How do you grip a surface crowded with negative charge? Our target is an interleukin from the fish Seriola, and its site is lined with glutamates. Their carboxylates are comfortable in water, so a binder that covers them has to offer something in exchange. Every structure and binding outcome we discuss comes from a computer prediction, and none has been measured.

Here is the target: MEKFIWVAFWTVTLFTCLQANPIPIKESSIDLILNEVSCPSNSTFYTPPITTVGCIAAALECVMEELKGTAQEECEDPNARIEETVEFLEIQIQKLNITHASTNRSECDCETWSETPLSEFLKGTKFLLESYNLRNA

And here is our starting design, a helical minibinder of 68 residues: SEEVYRQARMYAHRFVRNGDTPENRERLERLLRVLAKQYAEENGLDAEEVFAVIKPLFERILAAVRAA

Here is the predicted structure of the unmutated complex.
């Protein structure tokens, strides 16, 4: 009885220590962009499908590139929230690349993705991050 | 660089999908100038000189996308 309790304690402790840190989505400023940034109706963004959770670092690079390019050029961002999200993504991409979680970036061919307005792009990105956290909890 | 090439491919595919109109060509040029400016700032180069290099590269990428 006592030996099984100690074994269970050590196996649970070791298992939780091996879990990857979740991406802190509430620090991403994505919700601030949703509330404060406005874009022309014809501005569209390559939006990561949920299937890119397997290549999330490459997918987030493309998201960051859309924010730095299309969003910064075409949208009004009076409080510089896009820059906050870009800085957040740079940090998360570096962390993801250190852990070497992805084995193949070519599956994230961003030019093949559907394009959506800003709101769907941001919600799709949040959903991808949430799905990554659930998969790696 | 790999990031410049990826962004150029994304912009080329968008342009082909949206169609070749004066409005879409102006949007495309603005995005290519932003790309050139960012690359120039990261590398200590002149943005107009970088754009002059990027533009013919982009035309080759666009031709390849149209042929596919």
């Amino acid at each position: 009885m006592e030996k099984f309790i100690w074994v269970a304690f050590w196996t649970v402790t070791l298992f939780t220590c091996l879990q990857a840190n979740p991406i802190p989505i509430k620090e991403s400023s994505i919700d601030l962009i949703l509330n404060e940034v406005s874009c022309p109706s014809n501005s569209t963004f390559y939006t990561p499908p949920i299937t890119t959770v397997g290549c999330i670092a490459a997918a987030l690079e493309c998201v960051m590139e859309e924010l730095k390019g299309t969003a910064q050029e075409e949208c009004e961002d009076p409080n510089a929230r896009i820059e906050e999200t870009v800085e957040f993504l740079e940090i998360q991409i570096q962390k993801l690349n250190i852990t070497h979680a992805s084995t193949n970036r070519s599956e994230c061919d961003c030019e093949t993705w559907s394009e959506t307005p800003l709101s769907e792009f941001l919600k799709g990105t949040k959903f991808l991050l949430e799905s990554y956290n659930l998969r790696n909890a | 660089s790999e990031e410049v090439y990826r962004q150029a491919r994304m912009y080329a595919h968008r342009f082909v999908r949206n169609g070749d109109t004066p409005e879409n060509r102006e949007r495309l040029e603005r995005l290519l100038r932003v790309l050139a400016k960012q690359y120039a700032e990261e590398n200590g180069l002149d943005a107009e000189e970088v754009f002059a290099v990027i533009k013919p590269l982009f035309e080759r990428i666009l031709a390849a996308v149209r042929a596919a």

Two binder helices face the site. Each mutant is made from the running best and compared with it, and its substitutions are carried forward only if it takes the lead.

## Mutant 1: F15L

The binder's Phe15, in helix 1, has no lasting contact with the target. Swapped into the starting design, F15L leaves predicted binding about the same. Leucine finds no steady partner either, which probably explains the indifference.

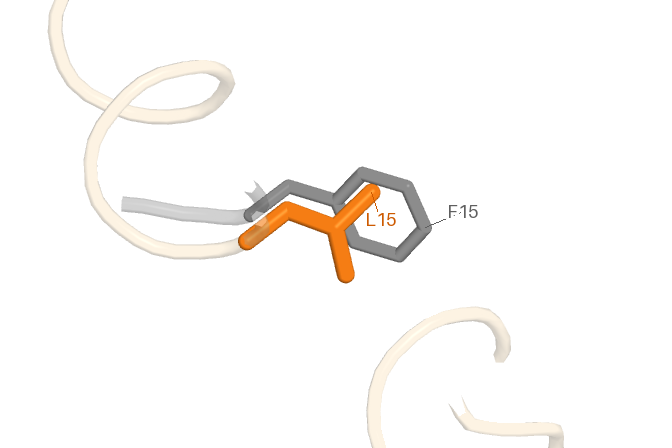
F15L, with the old side chain gray and the new one orange; target residues, blue in the close-ups, are too distant to appear here. Here and below, any dashes link polar atoms that lie close in one sampled model; the text follows the consensus of the predictions, so the two can differ.

## Mutant 2: R9K, R17Q, V34L

In binder helix 1, Arg9 forms a salt bridge with the target's Glu111, while Arg17 pairs with Glu115 and hydrogen-bonds to Tyr46 and the Glu111 backbone. Val34, in helix 2, rests against the target's Glu73.

All told, this mutant is predicted to bind much as before, so we set it aside. Lys9 keeps the bridge, Gln17 only grazes the old partners, and Leu34 adds contact with the target's Gly69. Gains and losses may be cancelling.

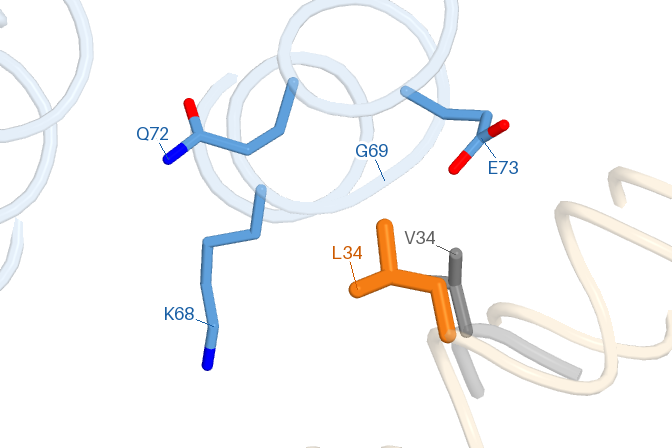
V34L beside target Lys68, Gly69, Gln72 and Glu73.

## Mutant 3: R9I, Y11H, E42M

Here the binder gives up Arg9, the partner of target Glu111, and two marginal residues. Tyr11 in helix 1 skims the target's Glu66, Gly69 and Thr70, and Glu42 in helix 2 skims its Lys68.

The predicted consequence is that binding worsens greatly. No reliable bound arrangement emerges, so we have no new contacts to read. The missing salt bridge may matter, but we cannot separate the three substitutions.

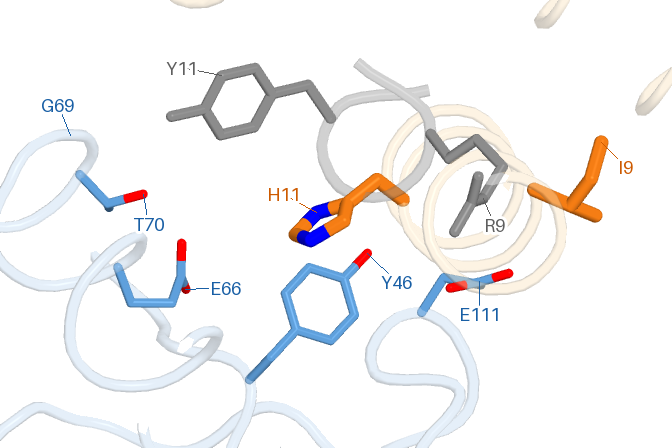
Y11H and R9I laid onto the earlier pose, with target Tyr46, Glu66, Gly69, Thr70 and Glu111.

## Mutant 4: Q7R, R17Q

The binder's Gln7, in helix 1, lies against target Glu65, and its Arg17 engages Tyr46, Glu111 and Glu115. This mutant gives a predicted affinity gain and becomes the running best.

Arg7 still lies against Glu65, although near the target's positive Lys68, and Gln17 hardly reaches Glu115. An extra positive charge beside Glu65 plausibly helps, but neither substitution is tested alone. Apparently the many bonds of Arg17 can be spared.

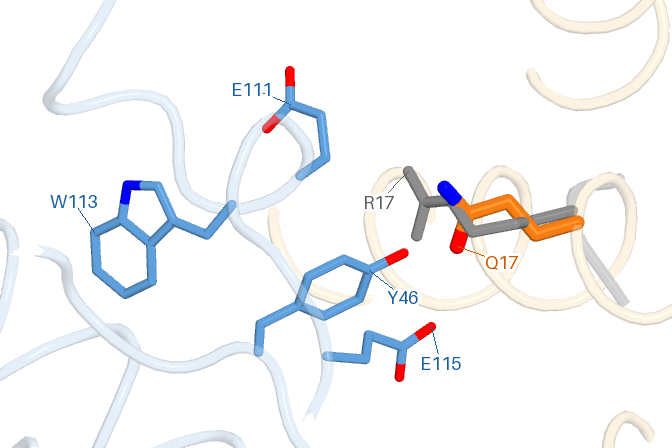
R17Q with target Tyr46, Glu111, Trp113 and Glu115.

## Mutant 5: R6Q, R7E, R27Y

Now three binder arginines change. Arg6, in helix 1, bridges to the target's Glu61 and Glu65 and touches Cys62 and Cys110. Arg7 also meets Glu65. Arg27, in helix 2, pairs with target Glu74 and hydrogen-bonds to the Asn42 backbone.

Swapped into the running best, these substitutions severely impair predicted binding, leaving no trustworthy complex. A likely reason is electrostatic: three positive charges vanish and a negative one appears opposite an acidic surface.

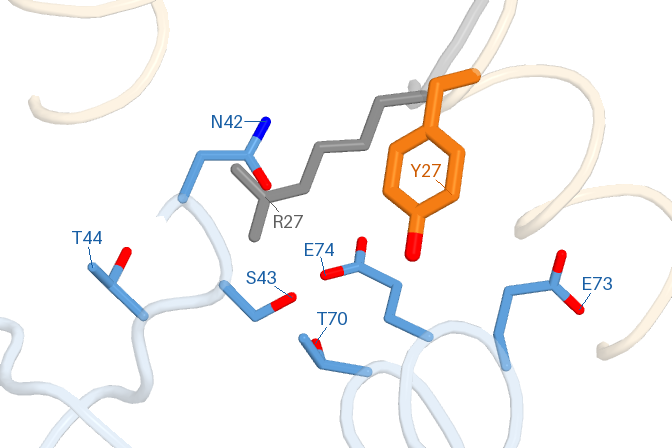
R27Y laid onto the earlier pose, near target Asn42, Glu73 and Glu74.

## Mutant 6: R6Q

What about changing only Arg6, the binder's link to target Glu61 and Glu65? All told, R6Q is predicted to bind more weakly.

Gln6 touches Glu65 and hydrogen-bonds to target Glu111, but a neutral amide seems a poor exchange for two salt bridges. The drop is smaller than in mutant 5, suggesting that R7E, R27Y or both added harm there.

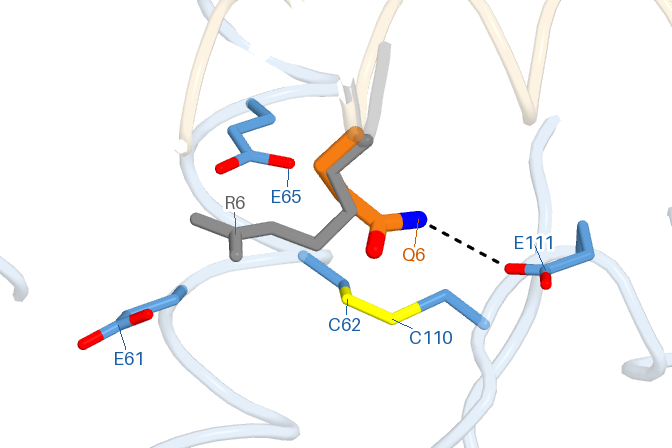
R6Q among target Glu61, Cys62, Glu65, Cys110 and Glu111.

## Mutant 7: V34L

We return to the binder's Val34, which leans on target Glu73. With V34L alone, predicted binding improves, and we have a new running best.

Leu34 spans both Gly69 and Glu73. Glycine leaves the target's helix exposed, and the longer leucine probably covers that patch better. Notice that this substitution brought no net benefit in mutant 2, where its companions and background differed.

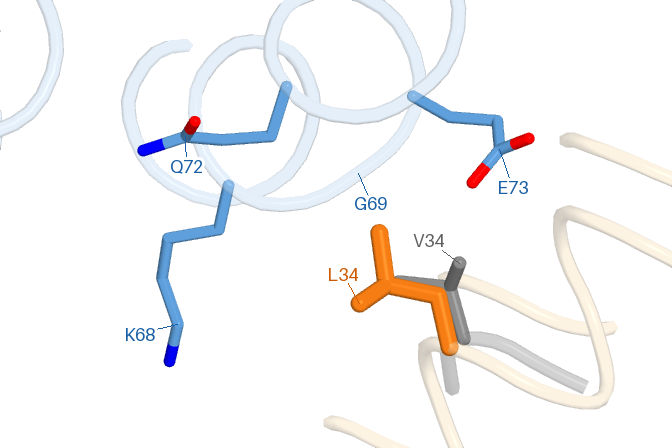
V34L facing target Lys68, Gly69, Gln72 and Glu73.

## Mutant 8: R9K, R14K

The binder's Arg9 pairs with target Glu111. Arg14, also in helix 1, is busier: it bridges to the target's Glu66 and Glu115, lies against Tyr46, and hydrogen-bonds to Thr70 and the Thr44 backbone.

The result is approximate parity in predicted affinity, and the running best stands. Lys9 touches Glu111 without a salt bridge. Lys14 loses the Glu115 bridge but keeps most of the network, which may be why lysine suffices.

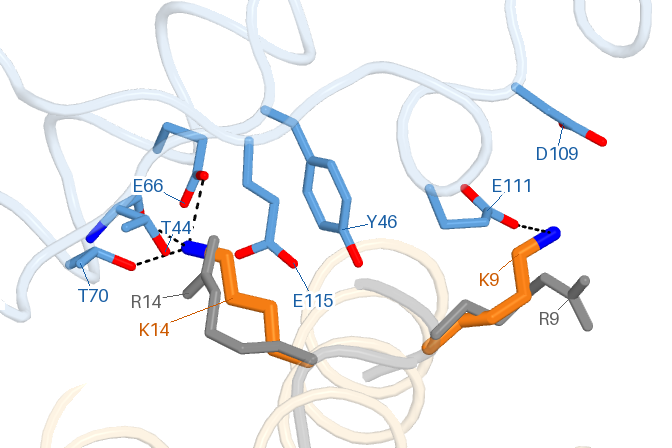
R14K and R9K with target Thr44, Tyr46, Glu66, Thr70, Glu111 and Glu115.

## Mutant 9: R27S, E42D

Both positions are in binder helix 2. Arg27 holds the target's Asn42 and Glu74, and the binder's Glu42 now pairs with target Lys68. Put into the running best, the two substitutions impair modelled binding.

Neither Ser27 nor Asp42 keeps a steady contact, and Leu34 slips off target Glu73. Both new side chains appear too short to reach, though we cannot divide the blame.

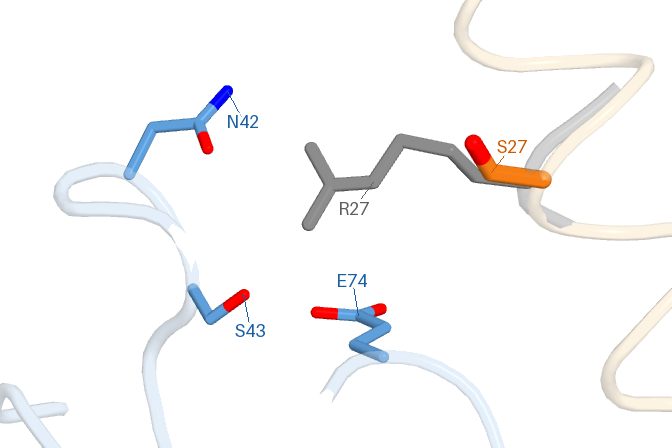
R27S opposite target Asn42, Ser43 and Glu74.

## Mutant 10: N18H

Asn18, in binder helix 1, has no regular partner on the target. All told, N18H is expected to bind about as well, and it is not adopted here. His18 does hydrogen-bond to target Glu115, but that bond may do little more than replace one to water.

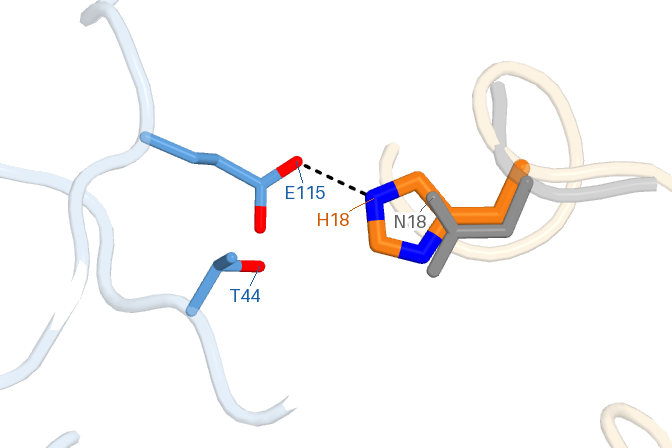
N18H near target Thr44 and Glu115.

## Mutant 11: R6Y, M10L, Q38D

The binder's Arg6 bridges to target Glu61 and Glu65. Met10, a helical turn along, nestles against the target's Tyr46, Glu66 and Cys110, and Gln38 in helix 2 hydrogen-bonds to the Lys68 backbone.

Predicted binding worsens sharply, and the binder cannot be placed with confidence. Losing Arg6 probably contributes, given mutant 6. A branched leucine and an extra carboxylate could add to the cost.

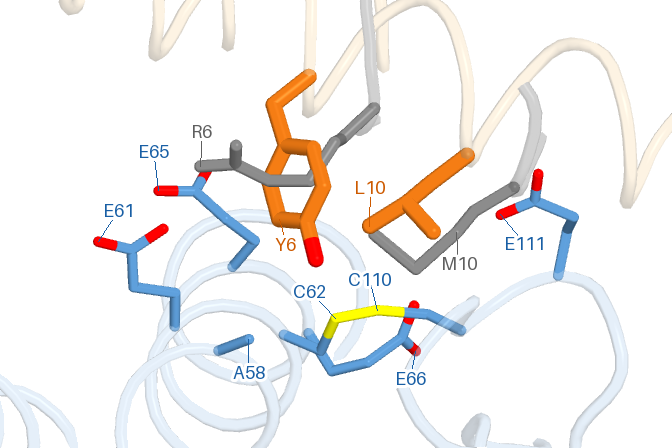
M10L and R6Y with target Glu61, Glu65, Glu66 and Cys110.

## Mutant 12: R9K, R14K, N18H

This combines mutants 8 and 10, replacing the binder's Arg9 at target Glu111, its Arg14 between Glu66 and Glu115, and its unengaged Asn18. The combination yields a predicted affinity gain and becomes the running best.

Lys9 touches Glu111, Lys14 now bridges to both Glu66 and Glu115, and His18 rests against Glu115 while hydrogen-bonding to it. Perhaps the slimmer lysine lets the two share that glutamate. Substitutions that look neutral apart can help together.

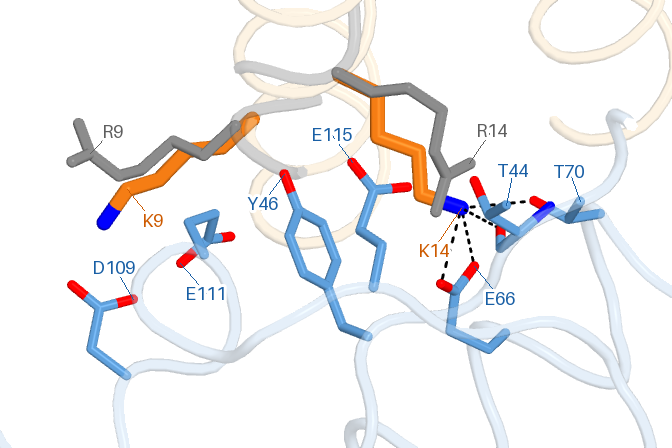
R14K and R9K beside target Thr44, Tyr46, Glu66, Thr70, Glu111 and Glu115.

## Mutant 13: Q17E, L34I

The binder's Gln17 brushes target Tyr46 and Glu115, while its Leu34 covers Gly69 and Glu73. Swapped into the running best, this pair weakens predicted binding.

Glu17 puts a negative charge near Glu115, and Ile34 misses Gly69, just as valine did. Both valine and isoleucine branch close to the backbone. Repulsion, poorer shape or both could explain the loss.

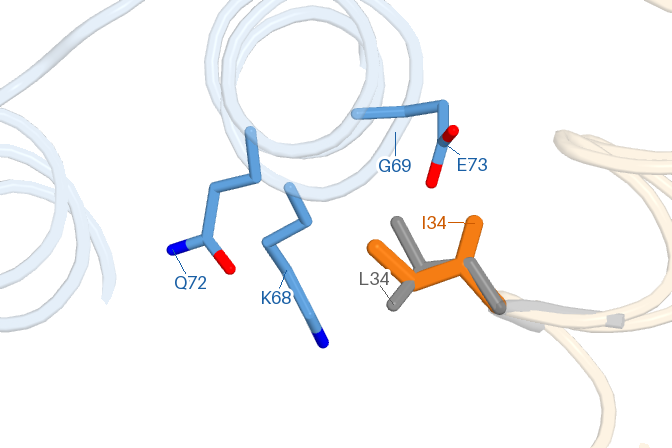
L34I against target Lys68, Gly69, Gln72 and Glu73.

## Mutant 14: E3A, K14R, R27L

Glu3, early in binder helix 1, pairs with target Lys68 while sitting against the like-charged Glu65. Lys14 bridges to the target's Glu66 and Glu115, and Arg27 holds its Asn42 and Glu74. All told, this mutant is predicted to bind far more weakly.

Ala3 loses the Lys68 bridge, while Arg14 keeps both glutamates. Leu27 touches Glu74 but offers neither a charge nor a side-chain hydrogen bond. Position 27 is a reasonable suspect, though it is not isolated here.

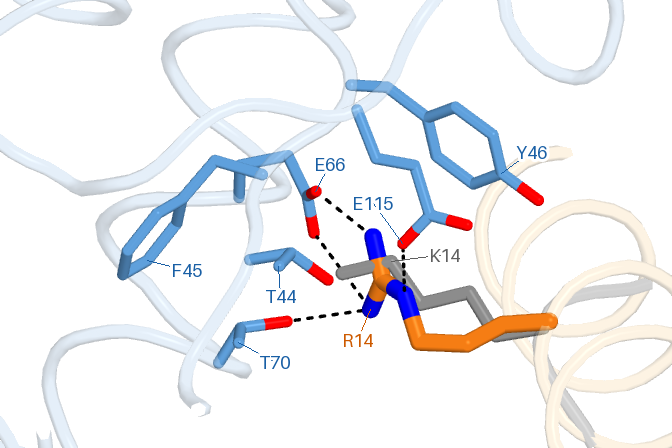
K14R among target Thr44, Tyr46, Glu66, Thr70 and Glu115.

## Mutant 15: H13Y, K14I, L34K

His13, in binder helix 1, lies against target Glu111. Lys14 sits in its polar network, and Leu34 covers the target's Gly69 and Glu73.

Computed binding worsens drastically, with no dependable complex to inspect. Isoleucine cannot make the salt bridges of Lys14, which is one plausible cause among the three substitutions.

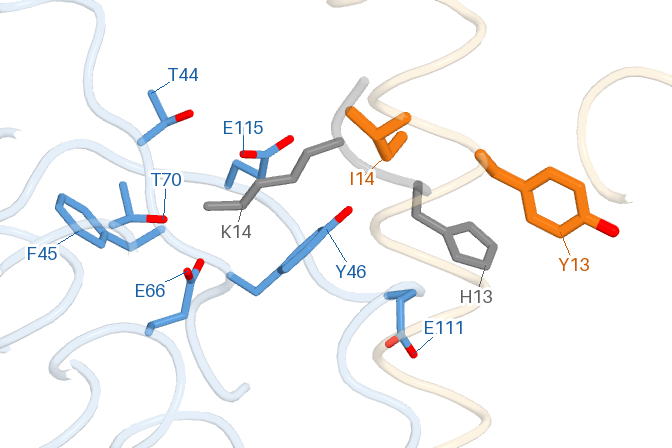
K14I and H13Y laid onto the earlier pose, with target Tyr46, Glu66, Glu111 and Glu115.

## Mutant 16: K14T

Only the binder's Lys14 changes, the residue contacting target Thr44, Tyr46, Glu66, Thr70 and Glu115. K14T gives a large loss in predicted affinity.

Again no convincing bound structure appears, but now one substitution is responsible. Threonine is polar, yet short and uncharged, so this position seems to need reach, positive charge or both.

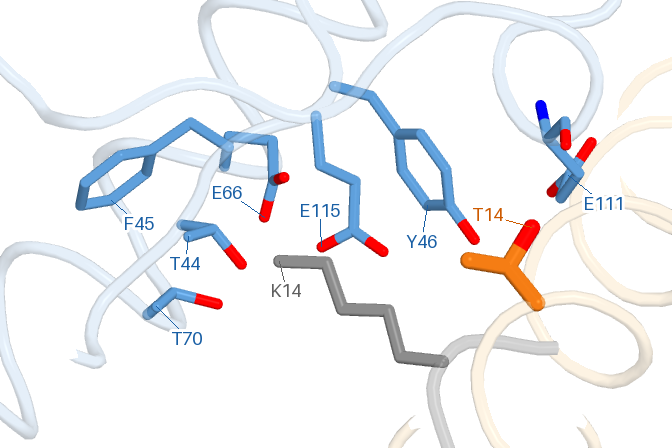
K14T laid onto the earlier pose, with target Thr44, Tyr46, Glu66, Thr70 and Glu115.

## Mutant 17: R27T

The binder's Arg27 links the target's Asn42 backbone to Glu74. Swapped into the running best, R27T greatly impairs predicted binding.

Thr27 touches Glu74 but makes neither the salt bridge nor the hydrogen bond. Mutants carrying tyrosine, serine or leucine here also fall behind, consistent with a need for arginine's length and charge.

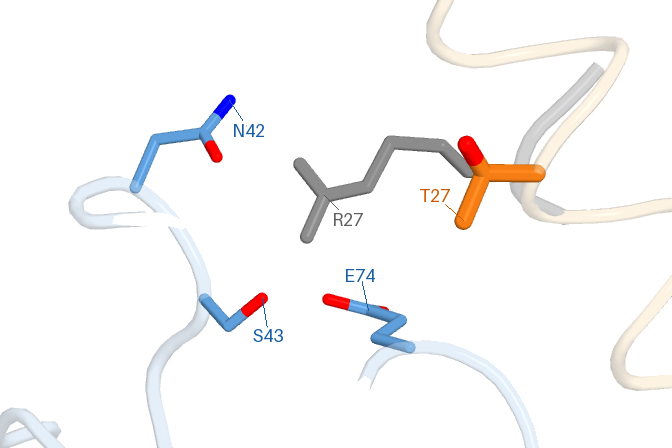
R27T opposite target Asn42, Ser43 and Glu74.

## What this target wants

The best design overall is mutant 12, carrying Q7R, R9K, R14K, R17Q, N18H and V34L. It is predicted to bind far better than the start, and its interface is modelled with confidence.

Here is its sequence: SEEVYRRAKMYAHKFVQHGDTPENRERLERLLRLLAKQYAEENGLDAEEVFAVIKPLFERILAAVRAA

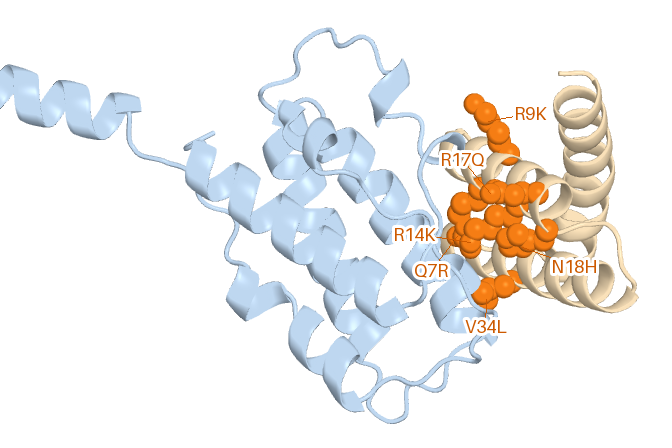
The final complex, with the target pale blue, the binder pale orange and the side chains that differ from the start as orange spheres.

The predictions favor long, positive side chains at three binder positions: arginine at 6 for the target's Glu61 and Glu65, lysine or arginine at 14 for Glu66 and Glu115, and arginine at 27 for Glu74 and the Asn42 backbone. They also favor leucine at 34, covering Gly69 and Glu73.

Arg7 with Gln17, and Lys9 with Lys14 and His18, are favored as groups. The binder's Met10, His13, Arg30, Leu31 and Gln38 help fill out the modelled interface, though none is tested alone.

The predictions argue against uncharged replacements at 6, 14 and 27 and, less directly, against acids at 7 or 17 and isoleucine at 34. Net charge is only part of the story, since the best design has essentially the same charge as the start. What the predictions favor is positive charge that reaches particular glutamates, with close packing beside it.